The target was an archaeal HepT-like domain-containing protein, and the sequence used may represent just one domain of it.

Target sequence: MDELHKRILAEKENVEIALGNLIDAMARNEKTVIELAAIATFLHNIYNGIENILKQILKAKGIDIPESAAWHKELLNISESQGIISQF

The starting design was a 94-residue minibinder: ESPKEILKKLIRKAKKSKNKIEAKAYVEYFILEFLVAFPDEISDEQAEEIIKLLKTGSAEQKLKLGKKILEIMKEIIKDEEIKEAIKELIEVLN

The two are predicted to dock like this:
């Protein structure tokens, strides 16, 4: 019954850590390329948590969506080829 | 602290954000908290649509992903106070 809820709360904890790290990174007045990459990573981690929660909701309804790894590759490729990192 | 109070706090933080990247982070966390609070309210079609955007959307679509998810959540939520707050968040991201 509450197994879905327990999995959602575990993902929430991981995202809270990423959000705290993001806020700390954004408090700096001047940002290097490394800091911008860290911000992109934290935003990605939050979206990964959202995707995982949605997949758990669908799995509880009998729907399986197995392609989370492709998300990571696509985000990195777009950031490099189209300069999306500058928009973070 | 009730789910509504948590969601309202995140809305306030997003509106007070110093830049759009910070605002987007609070919007993403709002989406997470919404899903934690109301997991049964999202339809199969809506969840699949969001996952599709996460996996296959164009660069332009991914940049606007938070706004698109907020539009879906606005249709899900029945509480008029939170629905109105979501409309404000969508405007902040414009």
């Amino acid at each position: 019954m509450d197994e879905l809820h327990k999995r959602i709360l575990a993902e929430k904890e991981n995202v809270e850590i990423a959000l705290g790290n993001l806020i700390d990174a954004m408090a700096r007045n001047e940002k290097t390329v490394i800091e911008l990459a860290a911000i992109a990573t934290f935003l990605h981690n939050i979206y990964n948590g959202i995707e995982n929660i949605l997949k758990q909701i669908l799995k509880a309804k009998g729907i399986d969506i197995p392609e989370s790894a492709a998300w990571h590759k696509e985000l990195l490729n777009i950031s490099e080829s189209q300069g999306i990192i500058s928009q973070f | 602290e009730s789910p509504k109070e948590i969601l309202k706090k995140l809305i306030r933080k997003a509106k007070k954000s110093k830049n759009k990247i910070e605002a987007k982070a609070y919007v993403e966390y709002f989406i997470l908290e919404f899903l934690v609070a109301f997991p049964d309210e999202i339809s199969d079609e809506q969840a699949e649509e969001i996952i599709k955007l996460l996996k296959t959307g164009s660069a332009e679509q991914k940049l606007k992903l938070g706004k698109k998810i907020l539009e879906i959540m606005k249709e899900i939520i029945k509480d008029e106070e939170i629905k109105e707050a979501i409309k404000e968040l969508i405007e902040v991201l414009n």

The site was a largely helical surface. Its hydrophobic residues included I8, L19, L22, M26, L43, I46, Y47, I50, I53, L54 and I57, with charged residues such as K12, E16, E51 and K61 among them. The binder met this surface with its second, third and fourth helices and the loops between them.

All structures and changes in binding described here were computed predictions, not measurements. Each candidate was made from the baseline, meaning the best design up to that point, and was compared with it. Edits always name binder residues.

## Candidate 1: Y26N/P39S

Binder Y26 only grazed target I23, while the loop residue P39 rested against target I8 and I57. Grafting Y26N/P39S onto the starting design was predicted to loosen its grip, so the baseline stayed. The complex could not be modelled reliably, leaving no new contacts to read. Serine may have cost the loop both stiffness and nonpolar contact, although Y26N could also have contributed.

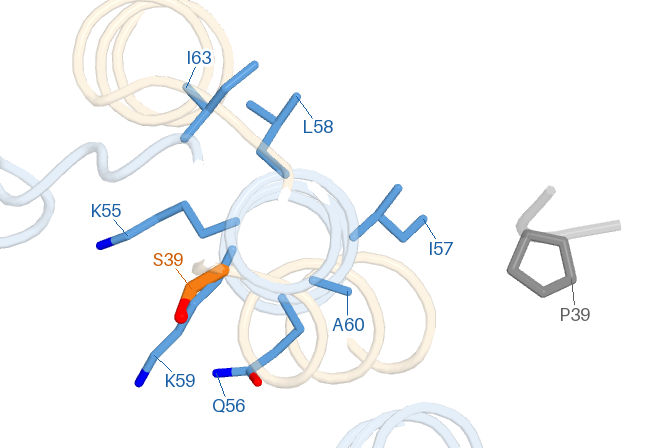
P39S laid onto the earlier pose near target I57 and L58, with the old side chain gray, the new one orange and target residues blue. Only one of the repeated predictions is pictured each time, with dashes for its possible hydrogen bonds; the discussion ignores those that don't recur across predictions.

## Candidate 2: K24T/K62P

Binder K24 had no consistent partner on the target, and K62, in helix 4, formed a salt bridge with target E74. Predicted binding after K24T/K62P was stronger, and this became the baseline. Both new residues lay against target L43, and the P62 backbone hydrogen-bonded to target Y47, which lost its hydrogen bond to binder E28. Compact, uncharged residues plausibly suited the surface around L43 better than lysines did, but neither edit was tested alone.

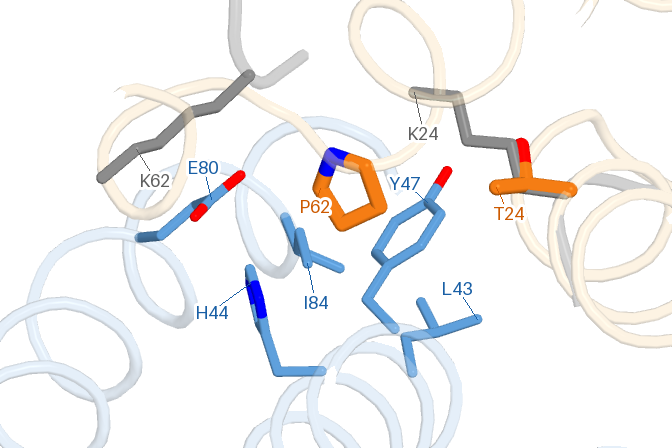
K24T/K62P near target L43 and Y47, with the old binder laid onto the new pose.

## Candidate 3: I21R/I51K

Binder I21 lightly brushed target M26, I39 and L43, while I51, in helix 3, sat against target L54, K55 and I65. The I21R/I51K mutant was expected to bind about as avidly as the baseline and was not kept. R21 skimmed target M26, K51 reached target I63, and the binder settled into a different position. New contacts, such as binder P39 with target H5, may have offset those lost around binder E28 and L32.

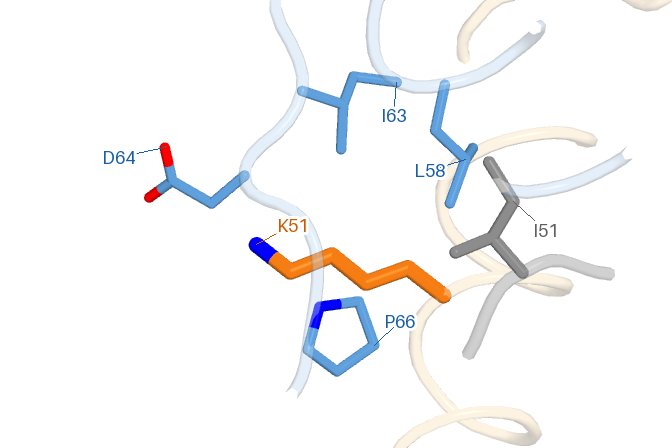
I51K near target L58 and I63, with the old binder laid onto the new pose.

## Candidate 4: E22A/E60S

Binder E22 leaned on target M26, and the loop residue E60 made no lasting contact. In the modelled complex, E22A/E60S was roughly affinity-neutral, and the baseline stood. A22 still touched target M26, suggesting that this contact did not need a carboxylate. S60 met target E80 and G83 and made a backbone hydrogen bond to target Q87, yet these additions brought no net benefit.

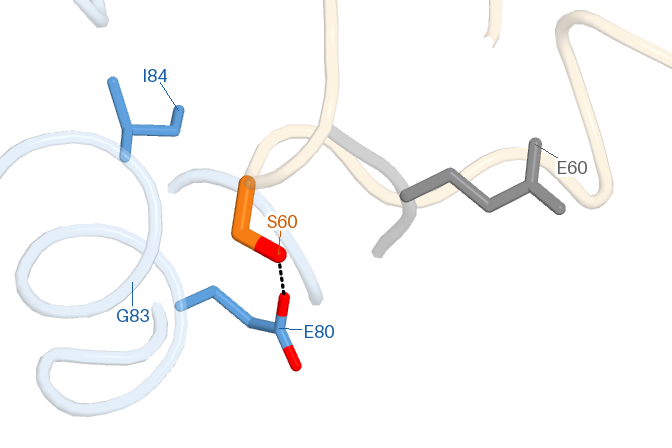
E60S near target E80, G83 and I84, with the old binder laid onto the new pose.

## Candidate 5: I42H/A59V

Both edits fell in binder loops, where I42 grazed target L54 and K61 and A59 had no regular partner. Once I42H/A59V was in the sequence, predicted affinity was lower, and the pair was dropped. H42 only skimmed target K61, and V59 only skimmed target E74 and E80. Binder V36 lost target K12, and P39 lost target I57, so a polar ring at 42 may have unsettled the neighbouring stretch.

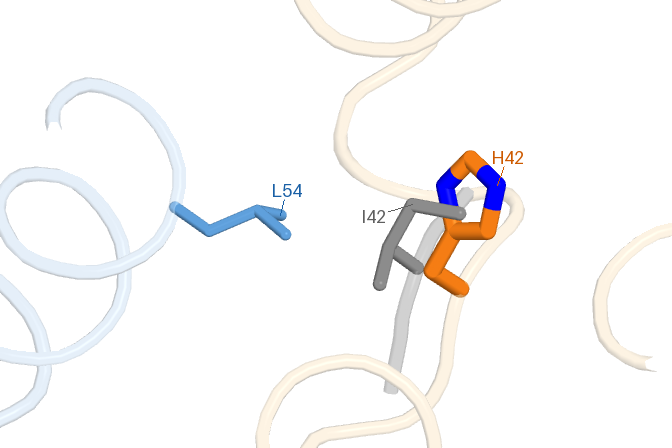
I42H beside target L54.

## Candidate 6: E22V/Q61R

Binder E22 lay against target M26, while the loop residue Q61 did not reliably reach the target. Adding E22V/Q61R left the predicted grip essentially unchanged, so the baseline remained. V22 touched both target L22 and M26, R61 found no partner, and binder V36 lost target K12. As with alanine, a small nonpolar residue at 22 seemed tolerated without being rewarded.

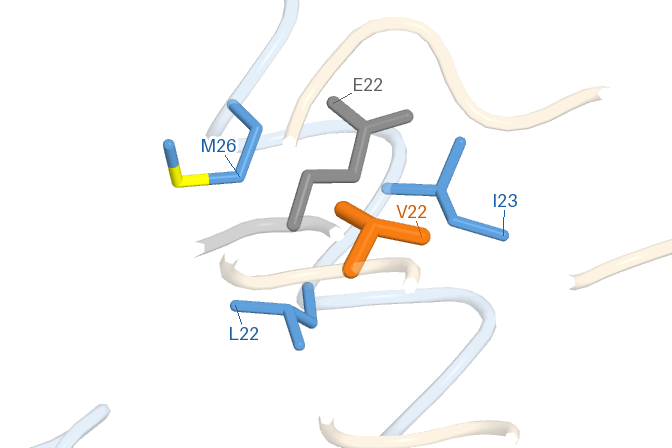
E22V beside target L22, I23 and M26.

## Candidate 7: L35E/E48K

Binder L35, in helix 2, nestled against target I53 and L54, whereas E48, in helix 3, had only glancing contact with target L58 and I63. Computed binding after L35E/E48K was much weaker, and the candidate was discarded. No trustworthy complex emerged. The likelier culprit was L35E, because burying a carboxylate among aliphatic side chains strips away its water without supplying a partner. The charge reversal at 48 was not tested separately.

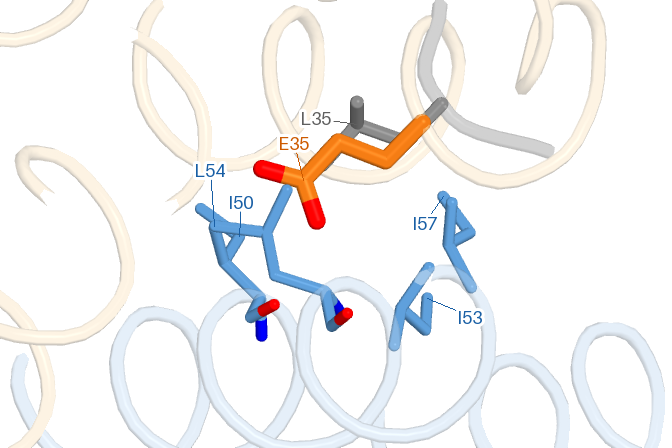
L35E laid onto the earlier pose, facing target I50, I53, L54 and I57.

## Candidate 8: E22W/P62R

Binder E22 contacted target M26, while P62 touched target L43 and hydrogen-bonded through its backbone to target Y47. The E22W/P62R mutant was predicted to bind far less avidly than the baseline and was set aside. Its placement on the target was too uncertain to interpret. Tryptophan may have been too large where alanine and valine had fitted, or arginine may have returned an unwelcome long, charged chain to position 62.

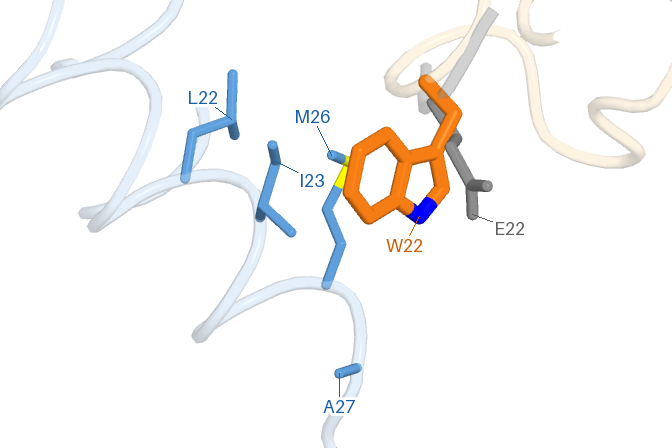
E22W laid onto the earlier pose, near target L22, I23 and M26.

## Candidate 9: E33L/L54S

Binder E33 formed a salt bridge with target K12, though it also lay near the like-charged target E16. Binder L54 pressed against target Y47, I50 and E51. E33L/L54S was strongly affinity-reducing in the prediction and was not adopted. There was no dependable model of the complex. Leucine could not keep the salt bridge, and serine could not fill a leucine's space, so either loss might have been responsible.

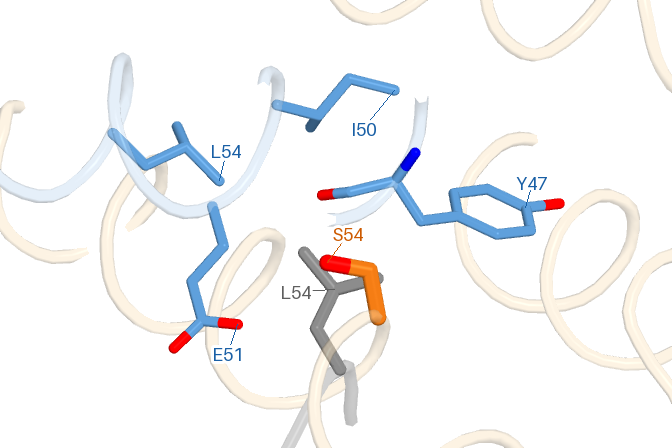
L54S laid onto the earlier pose, near target Y47, I50, E51 and L54.

## Candidate 10: E28L/I50L

Binder E28, in helix 2, lay among target L43, I46 and Y47, and binder I50, in helix 3, touched target L54. With E28L/I50L in the sequence, predicted affinity was much higher, and this became the baseline.

L28 fitted against target I46, Y47 and I50, while L50 kept the contact with target L54. Elsewhere, binder I21 gained target L22 and M26 and binder L35 gained target I57, although L32 lost target I50 and I53. Glutamate 28 had been a charge in hydrophobic surroundings, and since candidate 2 it had lacked its hydrogen bond to target Y47. Replacing it with leucine probably removed that burial cost, though I50L may have shared in the gain.

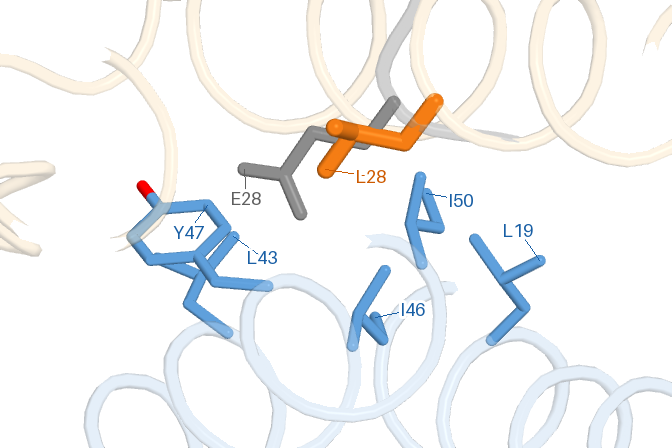
E28L among target L43, I46, Y47 and I50.

## Candidate 11: T24K/P39A

In the new baseline, binder T24 had no persistent target contact, and P39 still bridged target I8 and I57. Introducing T24K/P39A was predicted to loosen the grip greatly, so neither edit was kept. K24 found no partner, and A39 retained target I57 but lost I8. The binder moved, separating its I21 from target I39 and its L35 from target L54. Losing the proline ring offered one explanation and restoring the lysine another.

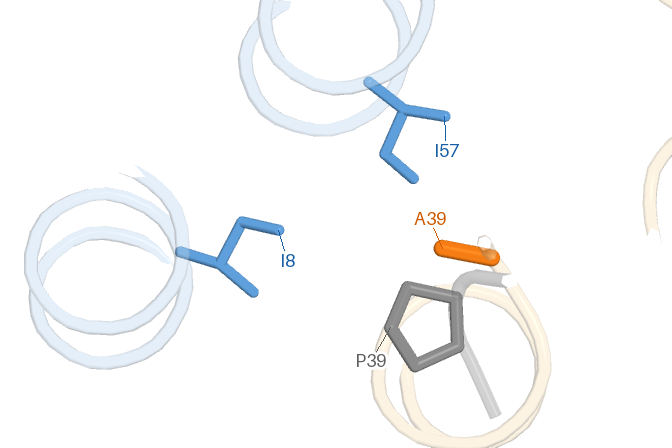
P39A beside target I8 and I57.

## Candidate 12: T24K/V36E

Binder T24 made no sustained contact, while V36, in helix 2, sat against target I8 and K12. Modelled binding after T24K/V36E was much weaker, and the baseline held. K24 reached target F88, and E36 touched target I8, L9 and K12, forming a salt bridge with the last. However, the binder repositioned, and its D44 left target L58 and I63. The new ion pair may not have repaid placing a charge beside I8 and L9, though T24K again confounded the reading.

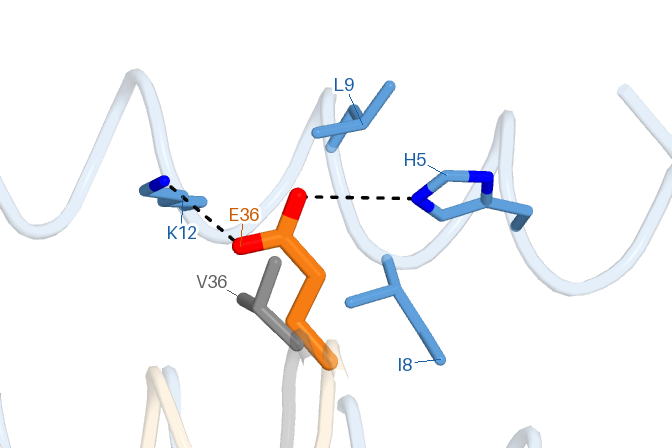
V36E near target I8, L9 and K12.

## Candidate 13: D44Q/K55F

In helix 3, binder D44 touched target L58 and I63 and formed a salt bridge with target K61. Binder K55 lay against target E51, close to the target's own K55. The D44Q/K55F mutant was expected to bind less avidly than the baseline and was passed over. Q44 kept the nonpolar contacts but lost the salt bridge, and F55 scarcely reached target E51. Relieving the lysine repulsion apparently did not make up for removing two charges that each had an oppositely charged neighbour.

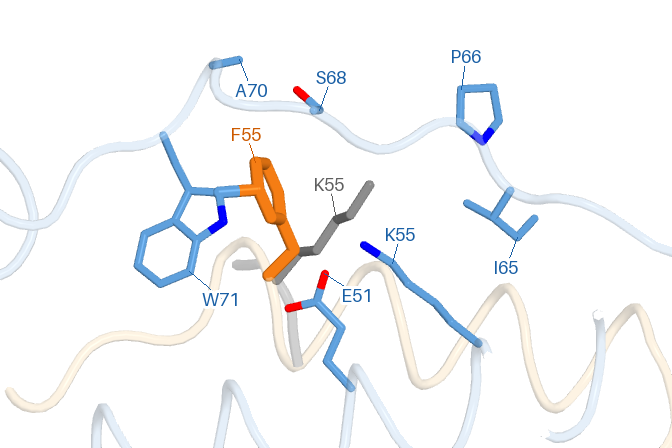
K55F near target E51, K55 and W71.

## Candidate 14: V36I/P39G

Binder V36 contacted target I8 and K12, and P39 contacted target I8 and I57. V36I/P39G was computed to be affinity-reducing, leaving the baseline in place. I36 additionally reached target I53, but G39 lost target I8 and only brushed I57 and K61, and the binder sat differently. Serine, alanine and glycine at 39 had now all appeared in poorer candidates. This suggested a role for proline's rigid, nonpolar ring, although each replacement came with a second edit.

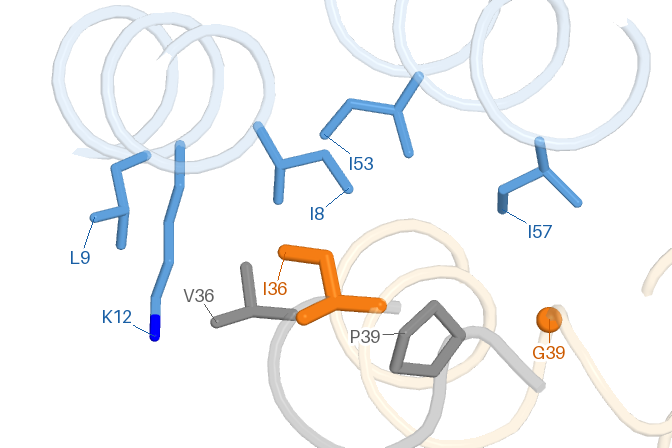
V36I/P39G near target I8, K12, I53 and I57.

## Candidate 15: T24K/Q61R

Binder T24 had no stable partner, and Q61 just grazed target Q87. Once T24K/Q61R was in the sequence, expected affinity was lower, and the pair was not carried forward. K24 touched target F88 and R61 formed a salt bridge with target E51, but the binder moved as in candidate 12, losing the same contacts at I21 and D44. Q61R had been part of a neutral pair on an earlier baseline, so suspicion fell on the recurring lysine at 24.

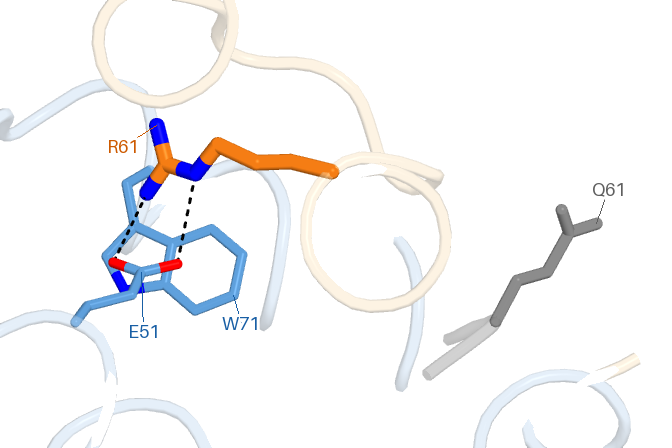
Q61R near target E51 and W71, with the old binder laid onto the new pose.

## Candidate 16: L28Q/G57R

Binder L28 sat against target I46, Y47 and I50, and the loop residue G57 lay in faint contact with target H44 and Y47. Grafting L28Q/G57R onto the baseline sharply loosened its predicted grip, and the baseline was retained. Q28 hydrogen-bonded to the backbone of target L43 but lost target I50. R57 hydrogen-bonded to target H44 and N48 and formed salt bridges with target E51 and E74. These polar gains probably could not offset poorer hydrophobic packing at 28, though replacing glycine might also have strained the loop.

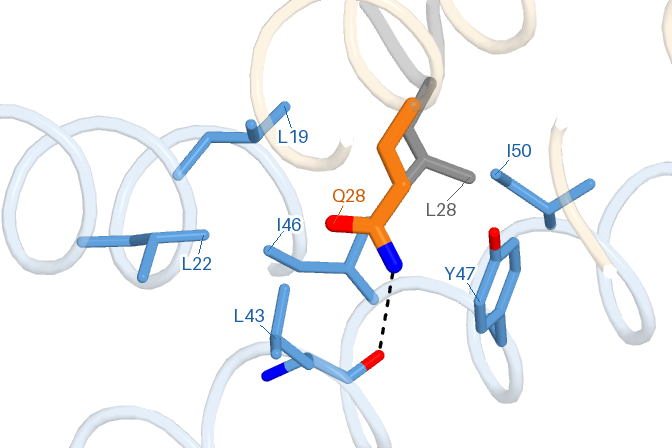
L28Q among target L43, I46, Y47 and I50.

## Candidate 17: I21W/L28V

Binder I21 by now lay among target L22, M26, I39, I84, Q87 and F88, while L28 met target I46, Y47 and I50. Predicted binding after I21W/L28V was far weaker, and both edits were dropped. W21 touched target M26, L43 and F88 but gave up the other partners, and V28 fell short of target I50. Shape seemed to matter as well as hydrophobicity, with tryptophan perhaps too bulky and valine too short.

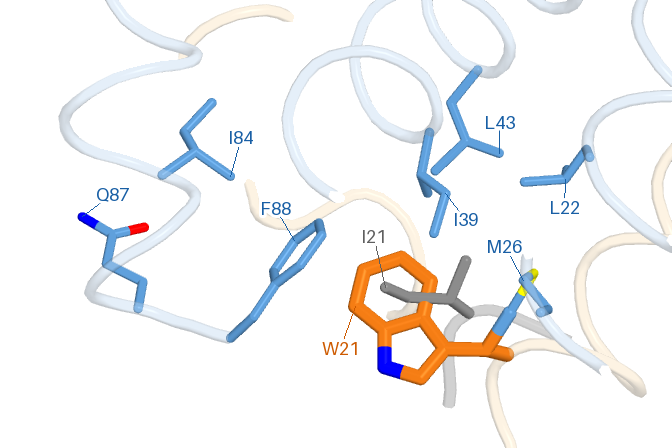
I21W near target L22, M26, I39, L43 and F88.

## Candidate 18: L28F/E33F

Binder L28 occupied the patch formed by target I46, Y47 and I50, and E33 paired with target K12 near target E16. The L28F/E33F mutant was predicted to bind much less avidly than the baseline and was not taken up. The complex could not be placed with any certainty. Phenylalanine may have overfilled the space at 28, and, as in candidate 9, a hydrophobic residue at 33 could not pair with the lysine.

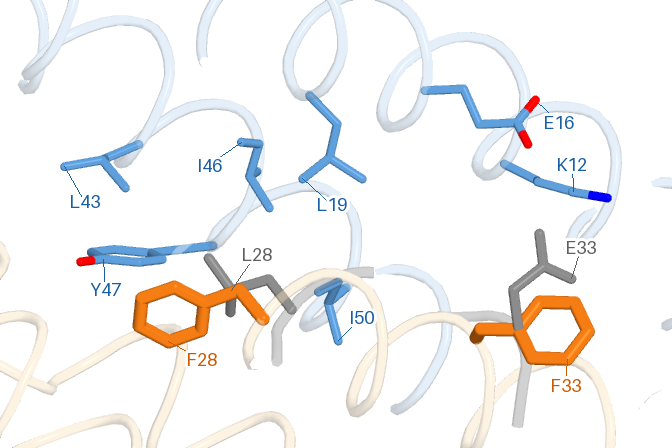
L28F/E33F laid onto the earlier pose, near target K12, E16, I46, Y47 and I50.

## What the target favored

The best design overall was candidate 10, carrying K24T/E28L/I50L/K62P. Its interface was modelled with confidence, and it was predicted to bind far better than the starting design.

Final sequence: ESPKEILKKLIRKAKKSKNKIEATAYVLYFILEFLVAFPDEISDEQAEELIKLLKTGSAEQPLKLGKKILEIMKEIIKDEEIKEAIKELIEVLN

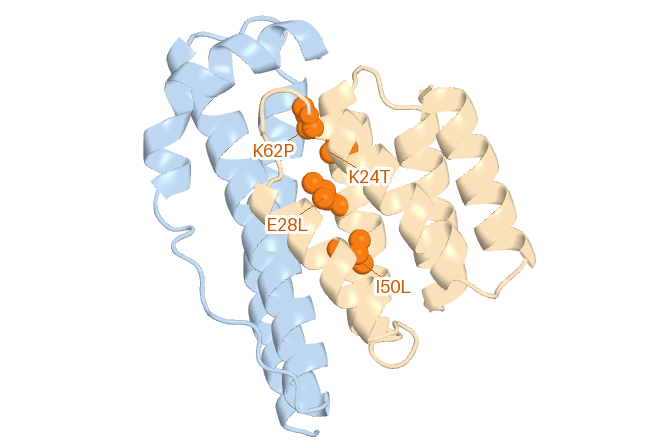
The whole final complex, with the target pale blue, the binder pale orange and side chains that differ from the start as orange spheres.

The predictions favored a continuous, closely fitted aliphatic face. At its centre, binder position 28 did best as leucine against target I46, Y47 and I50, while designs with glutamate, glutamine, valine or phenylalanine there fared worse. Binder L35, L50 and L54 extended that face over target Y47, I50, I53, L54 and I57. I21 filled the space by target L22, M26 and F88, while V36 and P39 covered target I8.

Around this core, the predictions favored keeping acidic residues at binder 33 and 44, opposite target K12 and K61, and compact, uncharged T24 and P62 near target L43. Position 22 accepted glutamate, alanine or valine. Because edits came in pairs, these preferences remained inferences.

The changes to avoid were charged or polar residues in the hydrophobic core, large aromatics at 21, 22 or 28, lysine at 24 and loss of proline 39. Added salt bridges did not improve predicted binding in candidates that also disturbed the nonpolar fit.